The binder covered a largely hydrophobic surface of small nuclear ribonucleoprotein E from Agaricomycotina, formed by one face of a helix, the neighboring strands and a short loop. It was a nanobody of 119 residues, numbered here sequentially rather than by an antibody scheme. All structures and binding effects are computational predictions that experiments would have to confirm.

Target: MSGRKVMVQPINIIFSHLQKHNRVAIWLYDNNDFRIEAYIIGFDEFMNVVLDDAEEVYDCGAKPGKEVPPRRELGRILLKGDNITLIQPVTA

Starting nanobody: QVQLVESGGGLVQAGGSLRLSCTASGRTSSISVRAWFRQAPGKEREFLATVFLSTGRTYYMDSVKGRFTISRDKGKNTVYLQMDSLKPEDTAVYYCTAINTGYPPEFYWGQGTQVTVSS

Predicted starting complex, target first:
Amino acid sequence: MSGRKVMVQPINIIFSHLQKHNRVAIWLYDNNDFRIEAYIIGFDEFMNVVLDDAEEVYDCGAKPGKEVPPRRELGRILLKGDNITLIQPVTA
Amino acid sequence: QVQLVESGGGLVQAGGSLRLSCTASGRTSSISVRAWFRQAPGKEREFLATVFLSTGRTYYMDSVKGRFTISRDKGKNTVYLQMDSLKPEDTAVYYCTAINTGYPPEFYWGQGTQVTVSS
């Protein structure tokens, strides 16, 4: 078992989504209220990522009978790698 | 501008080994990442392995982890891909890259070297 805490996404995951130009869902540290959906269009050696057409998506906490807030458009943002828990493709 | 030349490809029997080389020339001081990709006929170009030049940290795709090793020779601006336990499905054109990370990153590509693994 690794004794090192590493919360930075491996570069291969970032390369995969850059090359495929697919929309991804990004989950953040200490935030269960929303995820970010976006395209990854850039990165640096610290695993920070530039996201395009980014949206805040609130359906992850949806309850039966409760109205889900509309998505919030963010446009192009820089997301610090330290804040990213998980990156996964958006499935249809 | 950065120019990349791959070498070391060829025909090898399954279970064998091959070492690819990629030498960079030109304005290499801005390059922060070196990586290897491959492309089999009719398939998408696939990332394999990378090394960050500032730290020496490496990353590998699961399909090649334990079989392929990326390394470098700082004095020659050369990176290597040591490929062991080769399988017929490793047959592809192998490309090296040099990357100036950023927003967007700048990728420089070599011309590729053919690796063919016979059963």

The target's helix carried I11, N12, F15, L18 and Q19, its strands I41 to D44 and M47, and its loop E45 and F46. Below, residues belong to the binder unless assigned to the target. Each variant was built on and compared with the template, the best design up to that point.

## Variant 1: positions 52 and 102

The predicted effect of F52->Y with G102->A on binding was detrimental. In CDR2, F52 had packed against target I11 and E45, while G102 in CDR3 had no steady contact. The variant could not be placed confidently. An added hydroxyl or a less flexible loop might have been responsible, and neither substitution was kept.

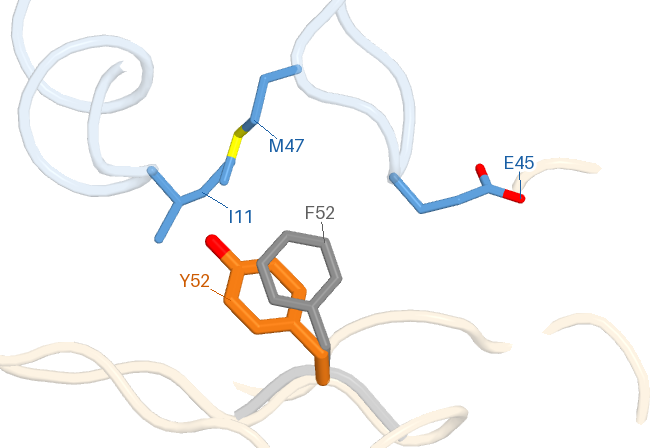
F52->Y near target I11, E45 and M47, with the old side chain gray, the new one orange and target residues blue. Each close-up shows one of several predicted models, with close polar atoms joined by dashes; the text goes by what most predictions agree on, which may be fewer bonds.

## Variant 2: positions 32 and 100

The model indicated that S32->N with N100->D left the interface about as strong as before. Neither position, in CDR1 and CDR3 respectively, touched the target steadily before or after. Elsewhere, R57 gained a hydrogen bond to the backbone of target E45, but the template stayed unchanged.

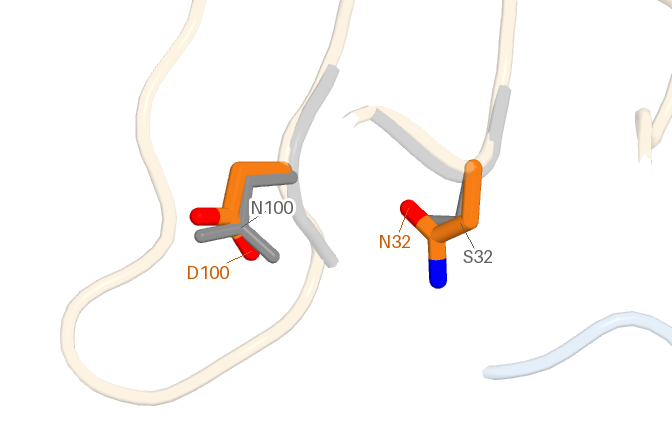
S32->N and N100->D, with no target residue close enough to show.

## Variant 3: positions 104 and 106

P104->R with E106->T strengthened predicted binding. Neither CDR3 residue had made steady contact. Afterward, R104 only grazed target I41 and T106 still made none, although T50 began packing against target F15. The benefit may have been indirect, perhaps from freeing the loop of a proline. This became the template.

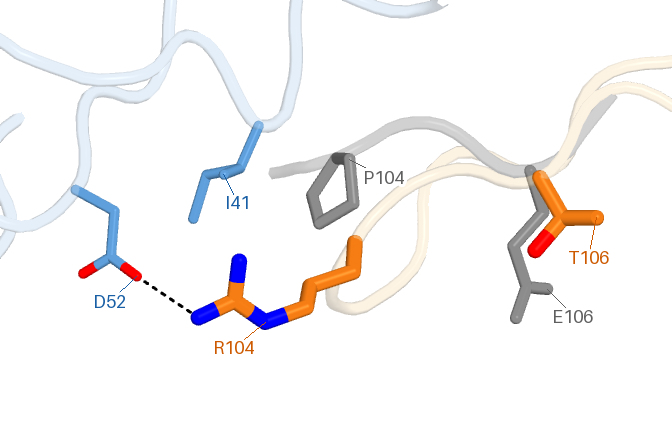
P104->R and E106->T near target I41 and D52.

## Variant 4: positions 52 and 102

With F52->P and G102->P, modelled engagement of the target waned sharply, leaving no reliable pose. In the template, F52 lay against target F43, D44 and E45, and G102 brushed target I41. Proline removed the aromatic ring at one site and probably constrained the backbone at both. The pair was discarded.

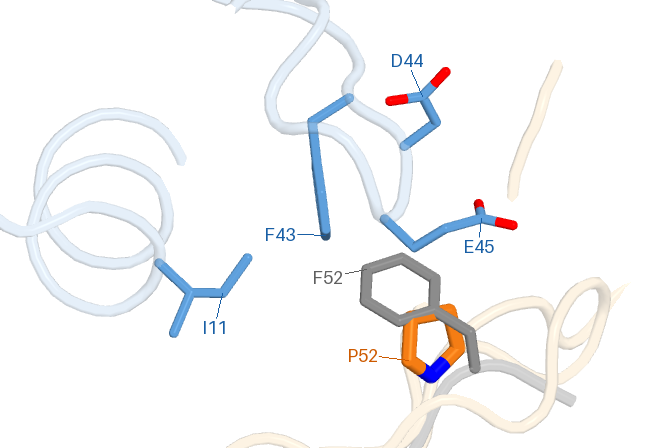
F52->P beside target I11, F43, D44 and E45.

## Variant 5: positions 101 and 105

The computed effect of T101->Q with P105->V was favorable. T101 had scarcely reached target F43, whereas Q101 packed against it and hydrogen-bonded to its backbone, plausibly because glutamine holds its polar group farther out. V105 kept proline's contact with target L18 but lost that with target I41, and I99 gained packing on target F43. Both substitutions entered the template.

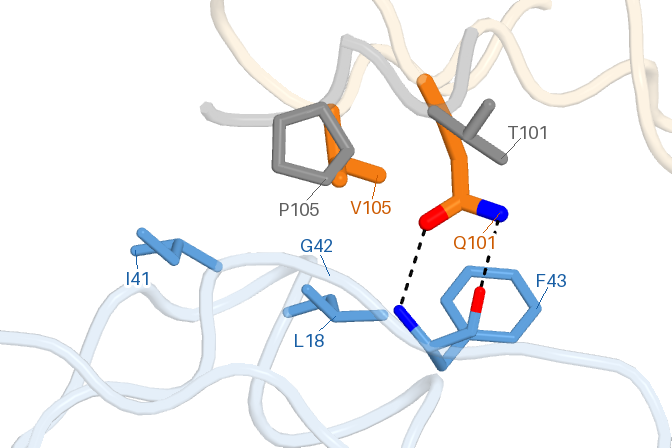
P105->V and T101->Q near target L18, I41, G42 and F43.

## Variant 6: positions 33 and 101

According to the model, V33->T with Q101->T greatly weakened the interface. V33 in CDR1 and Q101 had both packed against target F43, with Q101 also bonding to its backbone. No dependable pose emerged, possibly because two supports for the same residue changed at once. The template was retained.

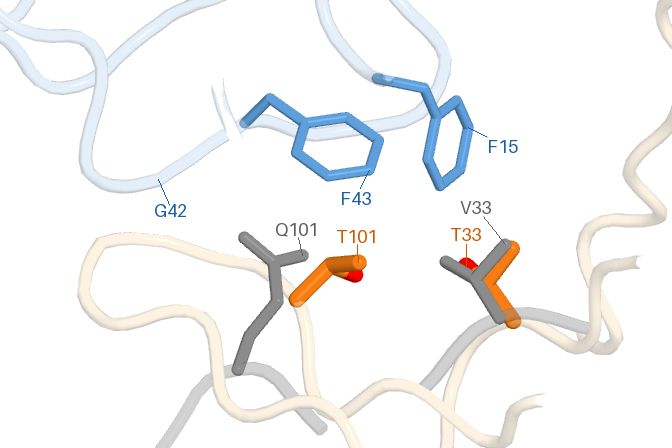
Q101->T and V33->T near target F15, G42 and F43.

## Variant 7: positions 55 and 107

T55->S with F107->V was predicted to weaken binding severely, and the variant had no convincing placement. T55 had only skimmed target E45, but F107 in CDR3 had spanned target F15, L18 and Q19. Valine is too small to cover that much helix, making it the likelier cause. Neither change was kept.

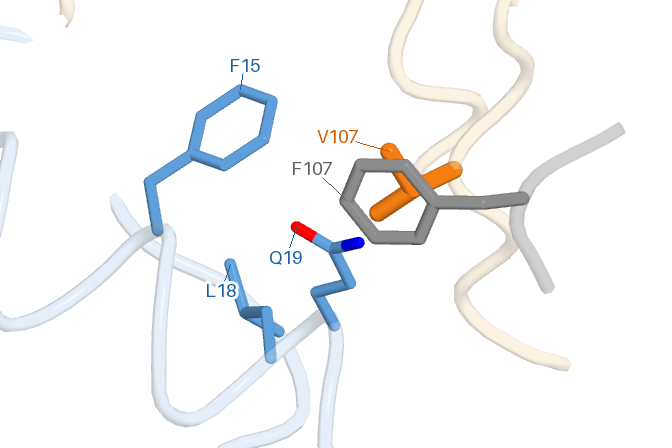
F107->V facing target F15, L18 and Q19.

## Variant 8: positions 101, 104 and 105

In the variant carrying Q101->T, R104->P and V105->P, predicted engagement waned. These reversions preserved packing of residue 101 on target F43 but removed its hydrogen bond, along with the I99 contact there. Residue 104 lost a glancing touch on target H21. P105 still met target L18, and both it and Y103 gained packing on target I41, apparently too little compensation. The template stood.

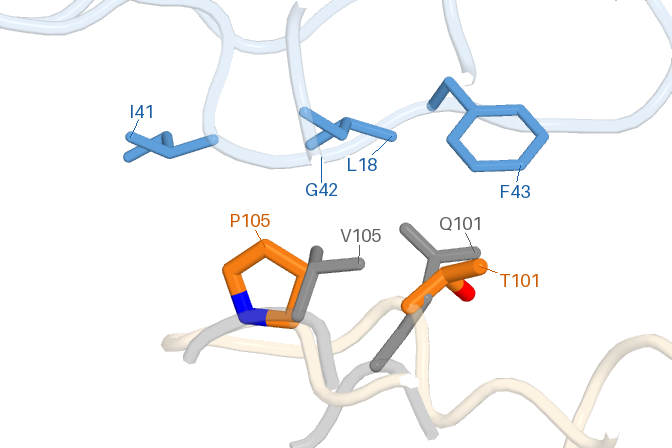
V105->P and Q101->T near target L18, I41, G42 and F43.

## Variant 9: positions 34, 55 and 100

The modelled effect of R34->M, T55->S and N100->D was favorable. S55 hydrogen-bonded to target E45, which threonine had hardly touched; shedding the methyl group may have let the hydroxyl orient better. Positions 34 and 100 remained without steady contacts, and M61 lost its packing on target N12. The new bond was a plausible but unisolated contributor, and all three changes joined the template.

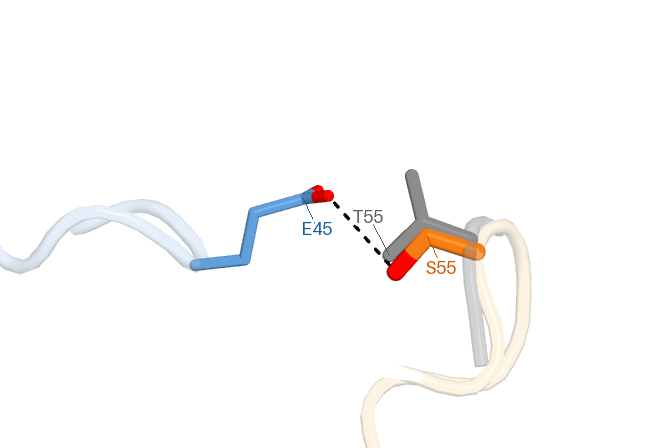
T55->S beside target E45.

## Variant 10: positions 33, 101 and 103

The model suggested that V33->A, Q101->T and Y103->R weakened the interface. Alanine no longer reached target F43, and T101 packed there without glutamine's hydrogen bond. Position 103 had no steady contact either way, while F107 lost target L18. A looser hold on target F43 seemed a reasonable explanation, and the variant was dropped.

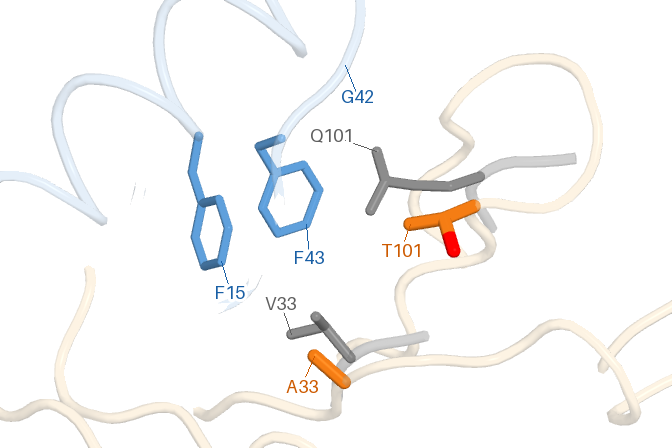
Q101->T and V33->A near target F15, G42 and F43.

## Variant 11: positions 52, 57 and 101

F52->S, R57->I and Q101->M greatly weakened predicted binding, leaving the pose uncertain. F52 had covered target F43 to E45, and R57 had packed on target E45 and F46. R57 and Q101 had also bonded to the backbone of target E45 and F43, respectively, which isoleucine and methionine side chains are ill equipped to do. None was adopted.

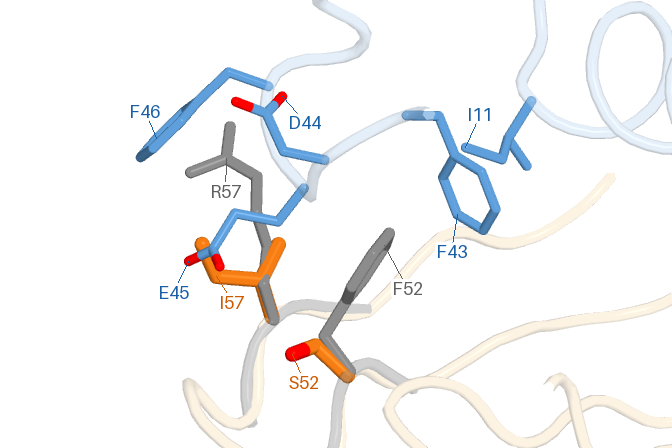
F52->S and R57->I around target I11 and F43 to F46.

## Variant 12: positions 50, 55 and 57

With T50->D, S55->I and R57->K in CDR2, computed engagement fell steeply and no trustworthy pose remained. T50 had packed on target F15, where burying a charge would probably be costly. Isoleucine could not reproduce the S55 bond to target E45, and lysine might not match arginine's fit against target E45 and F46. The template was unchanged.

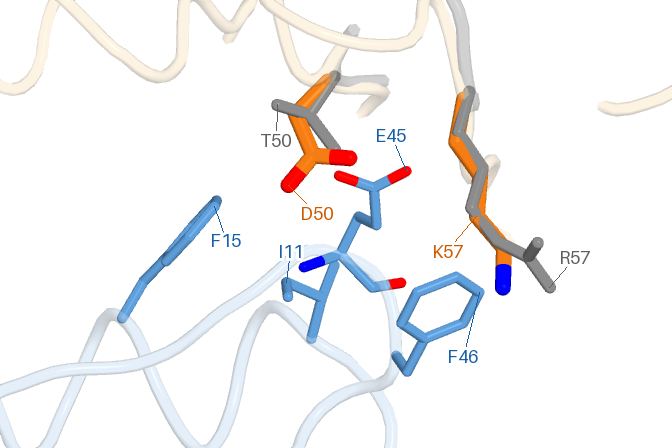
R57->K and T50->D near target I11, F15, E45 and F46.

## Variant 13: positions 59 and 101

The predicted effect of Y59->I with Q101->I was strongly detrimental. Y59 in CDR2 had packed on target I11 and M47 and bonded to the backbone of target E45, much as Q101 did at target F43. Isoleucine side chains could supply neither bond, which may explain why the variant lacked a credible pose. It was set aside.

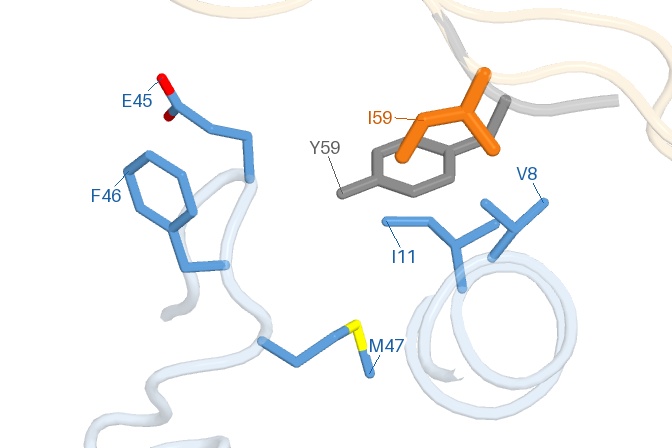
Y59->I among target V8, I11, E45, F46 and M47.

## Variant 14: positions 50, 52 and 107

In the model, T50->W, F52->Y and F107->Q weakened the interface drastically, with no settled placement. Tryptophan may have crowded target F15, where T50 had fitted, and tyrosine added a hydroxyl to the ring lying on target F43 to E45. Glutamine removed the aromatic cover over target F15, L18 and Q19. None was carried forward.

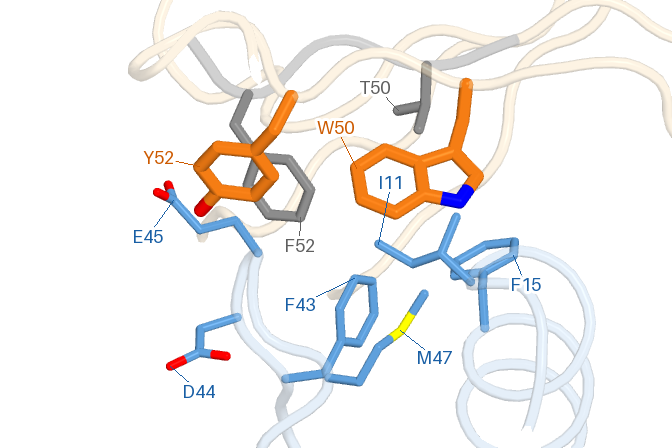
F52->Y and T50->W near target I11, F15, F43, D44, E45 and M47.

## Variant 15: positions 32 and 33

S32->T with V33->T strengthened predicted binding, and the pair entered the template. Position 32 still had no steady contact, and T33 traded valine's packing on target F43 for light touches on target F15 and F43. These contacts did not explain the gain. V33->T had fared badly alongside Q101->T in variant 6, so its effect may depend on its surroundings.

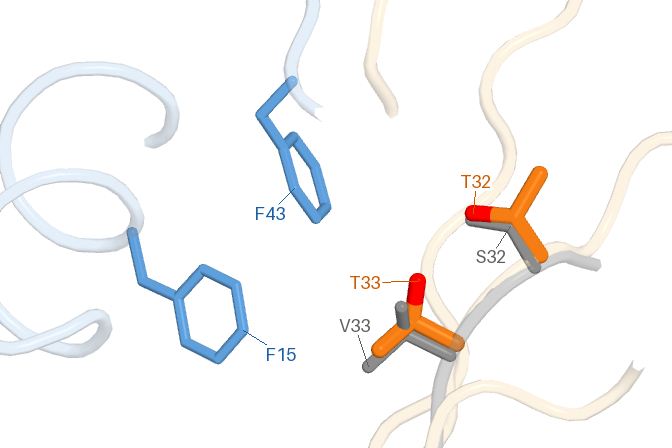
V33->T and S32->T near target F15 and F43.

## Variant 16: positions 33, 50 and 101

For T33->E, T50->I and Q101->F, modelled engagement dropped sharply and the pose was unresolved. Glutamate brought a charge to a position bordering target F15 and F43, and isoleucine added bulk where T50 met target I11 and F15. Phenylalanine could not make the Q101 bond to target F43. Any of these might have mattered, and all were discarded.

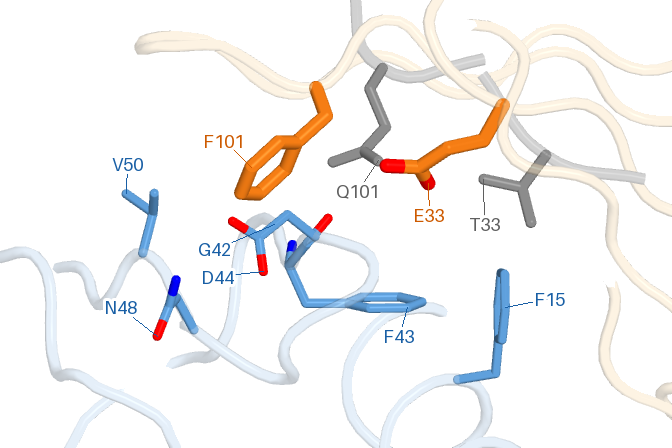
Q101->F and T33->E near target F15, G42, F43, D44, N48 and V50.

## Variant 17: positions 35, 57 and 59

The computed effect of A35->R, R57->K and Y59->F was severely detrimental, with no reliable placement. A35 in CDR1 had grazed target F15, perhaps leaving little room for arginine. R57 had packed on target E45 and F46. Phenylalanine retained the ring that met target I11, E45 and M47, but lacked the hydroxyl that presumably bonded to the target E45 backbone. The template stayed.

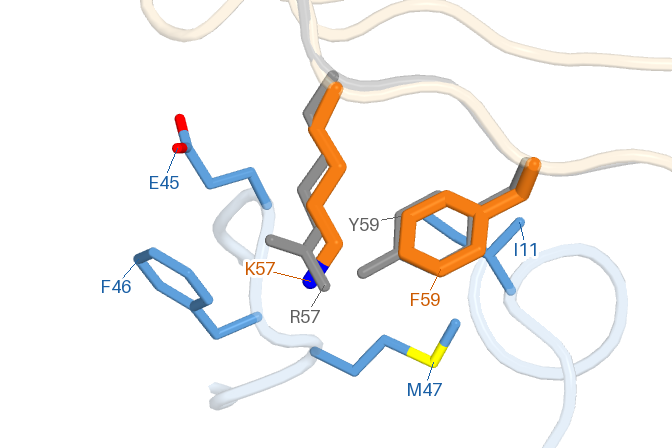
Y59->F and R57->K near target I11, E45, F46 and M47.

## Variant 18: positions 50 and 55

The model indicated that T50->A with S55->I weakened the interface. A50 kept contact with target F15 but lost target I11, and I55 packed against target E45 instead of hydrogen-bonding to it. Nonpolar contact seemed a poor exchange beside a carboxylate, although the two effects were not separated. Neither substitution was kept.

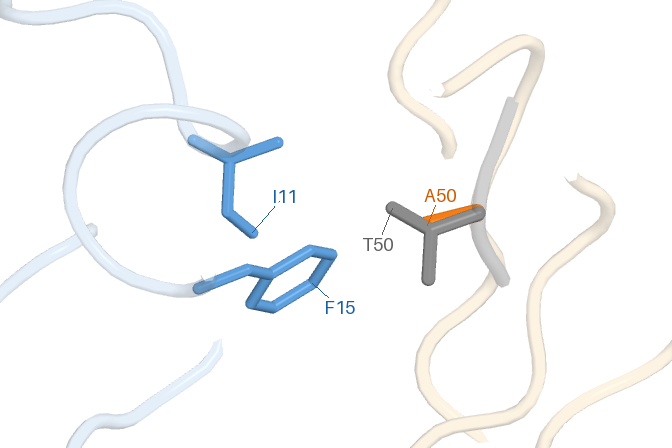
T50->A beside target I11 and F15.

## The final design

Variant 15 was the best overall, with far better predicted binding than the start and a moderately confident interface. It carried S32->T, V33->T, R34->M, T55->S, N100->D, T101->Q, P104->R, P105->V and E106->T.

Final nanobody: QVQLVESGGGLVQAGGSLRLSCTASGRTSSITTMAWFRQAPGKEREFLATVFLSSGRTYYMDSVKGRFTISRDKGKNTVYLQMDSLKPEDTAVYYCTAIDQGYRVTFYWGQGTQVTVSS

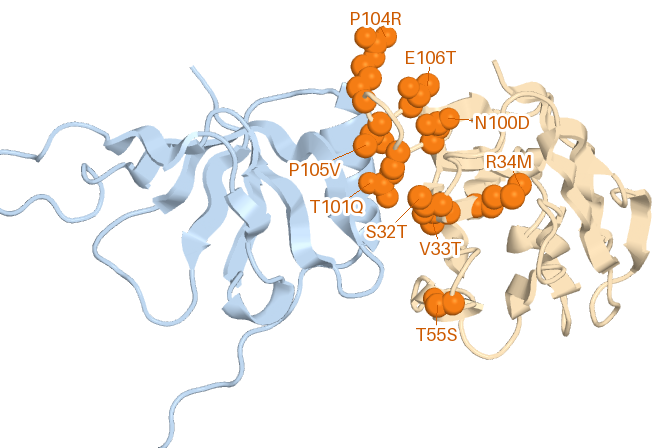
The final complex, with the target pale blue, the binder pale orange and side chains that differ from the start as orange spheres.

## What the target wanted

Along the target's helix, the predictions favored hydrophobic cover. Framework F47 and CDR3 residues I99 and F107 surrounded target F15, V105 met target L18, and a modestly sized T50 fitted against target I11 and F15.

At the target's strands and loop, they favored packing combined with well-placed hydrogen bonds: aromatic F52 across target F43 to E45, Q101 and Y59 bonding to the backbone of target F43 and E45, a small hydroxyl at 55 for target E45, and R57 along target E45 and F46.

The predictions disfavored replacing F52 or F107, removing the hydrogen-bonding groups at 55, 59 or 101, and putting charge or bulk beside target F15 at 33, 35 or 50. Because substitutions always came in combination, these preferences remained inferences.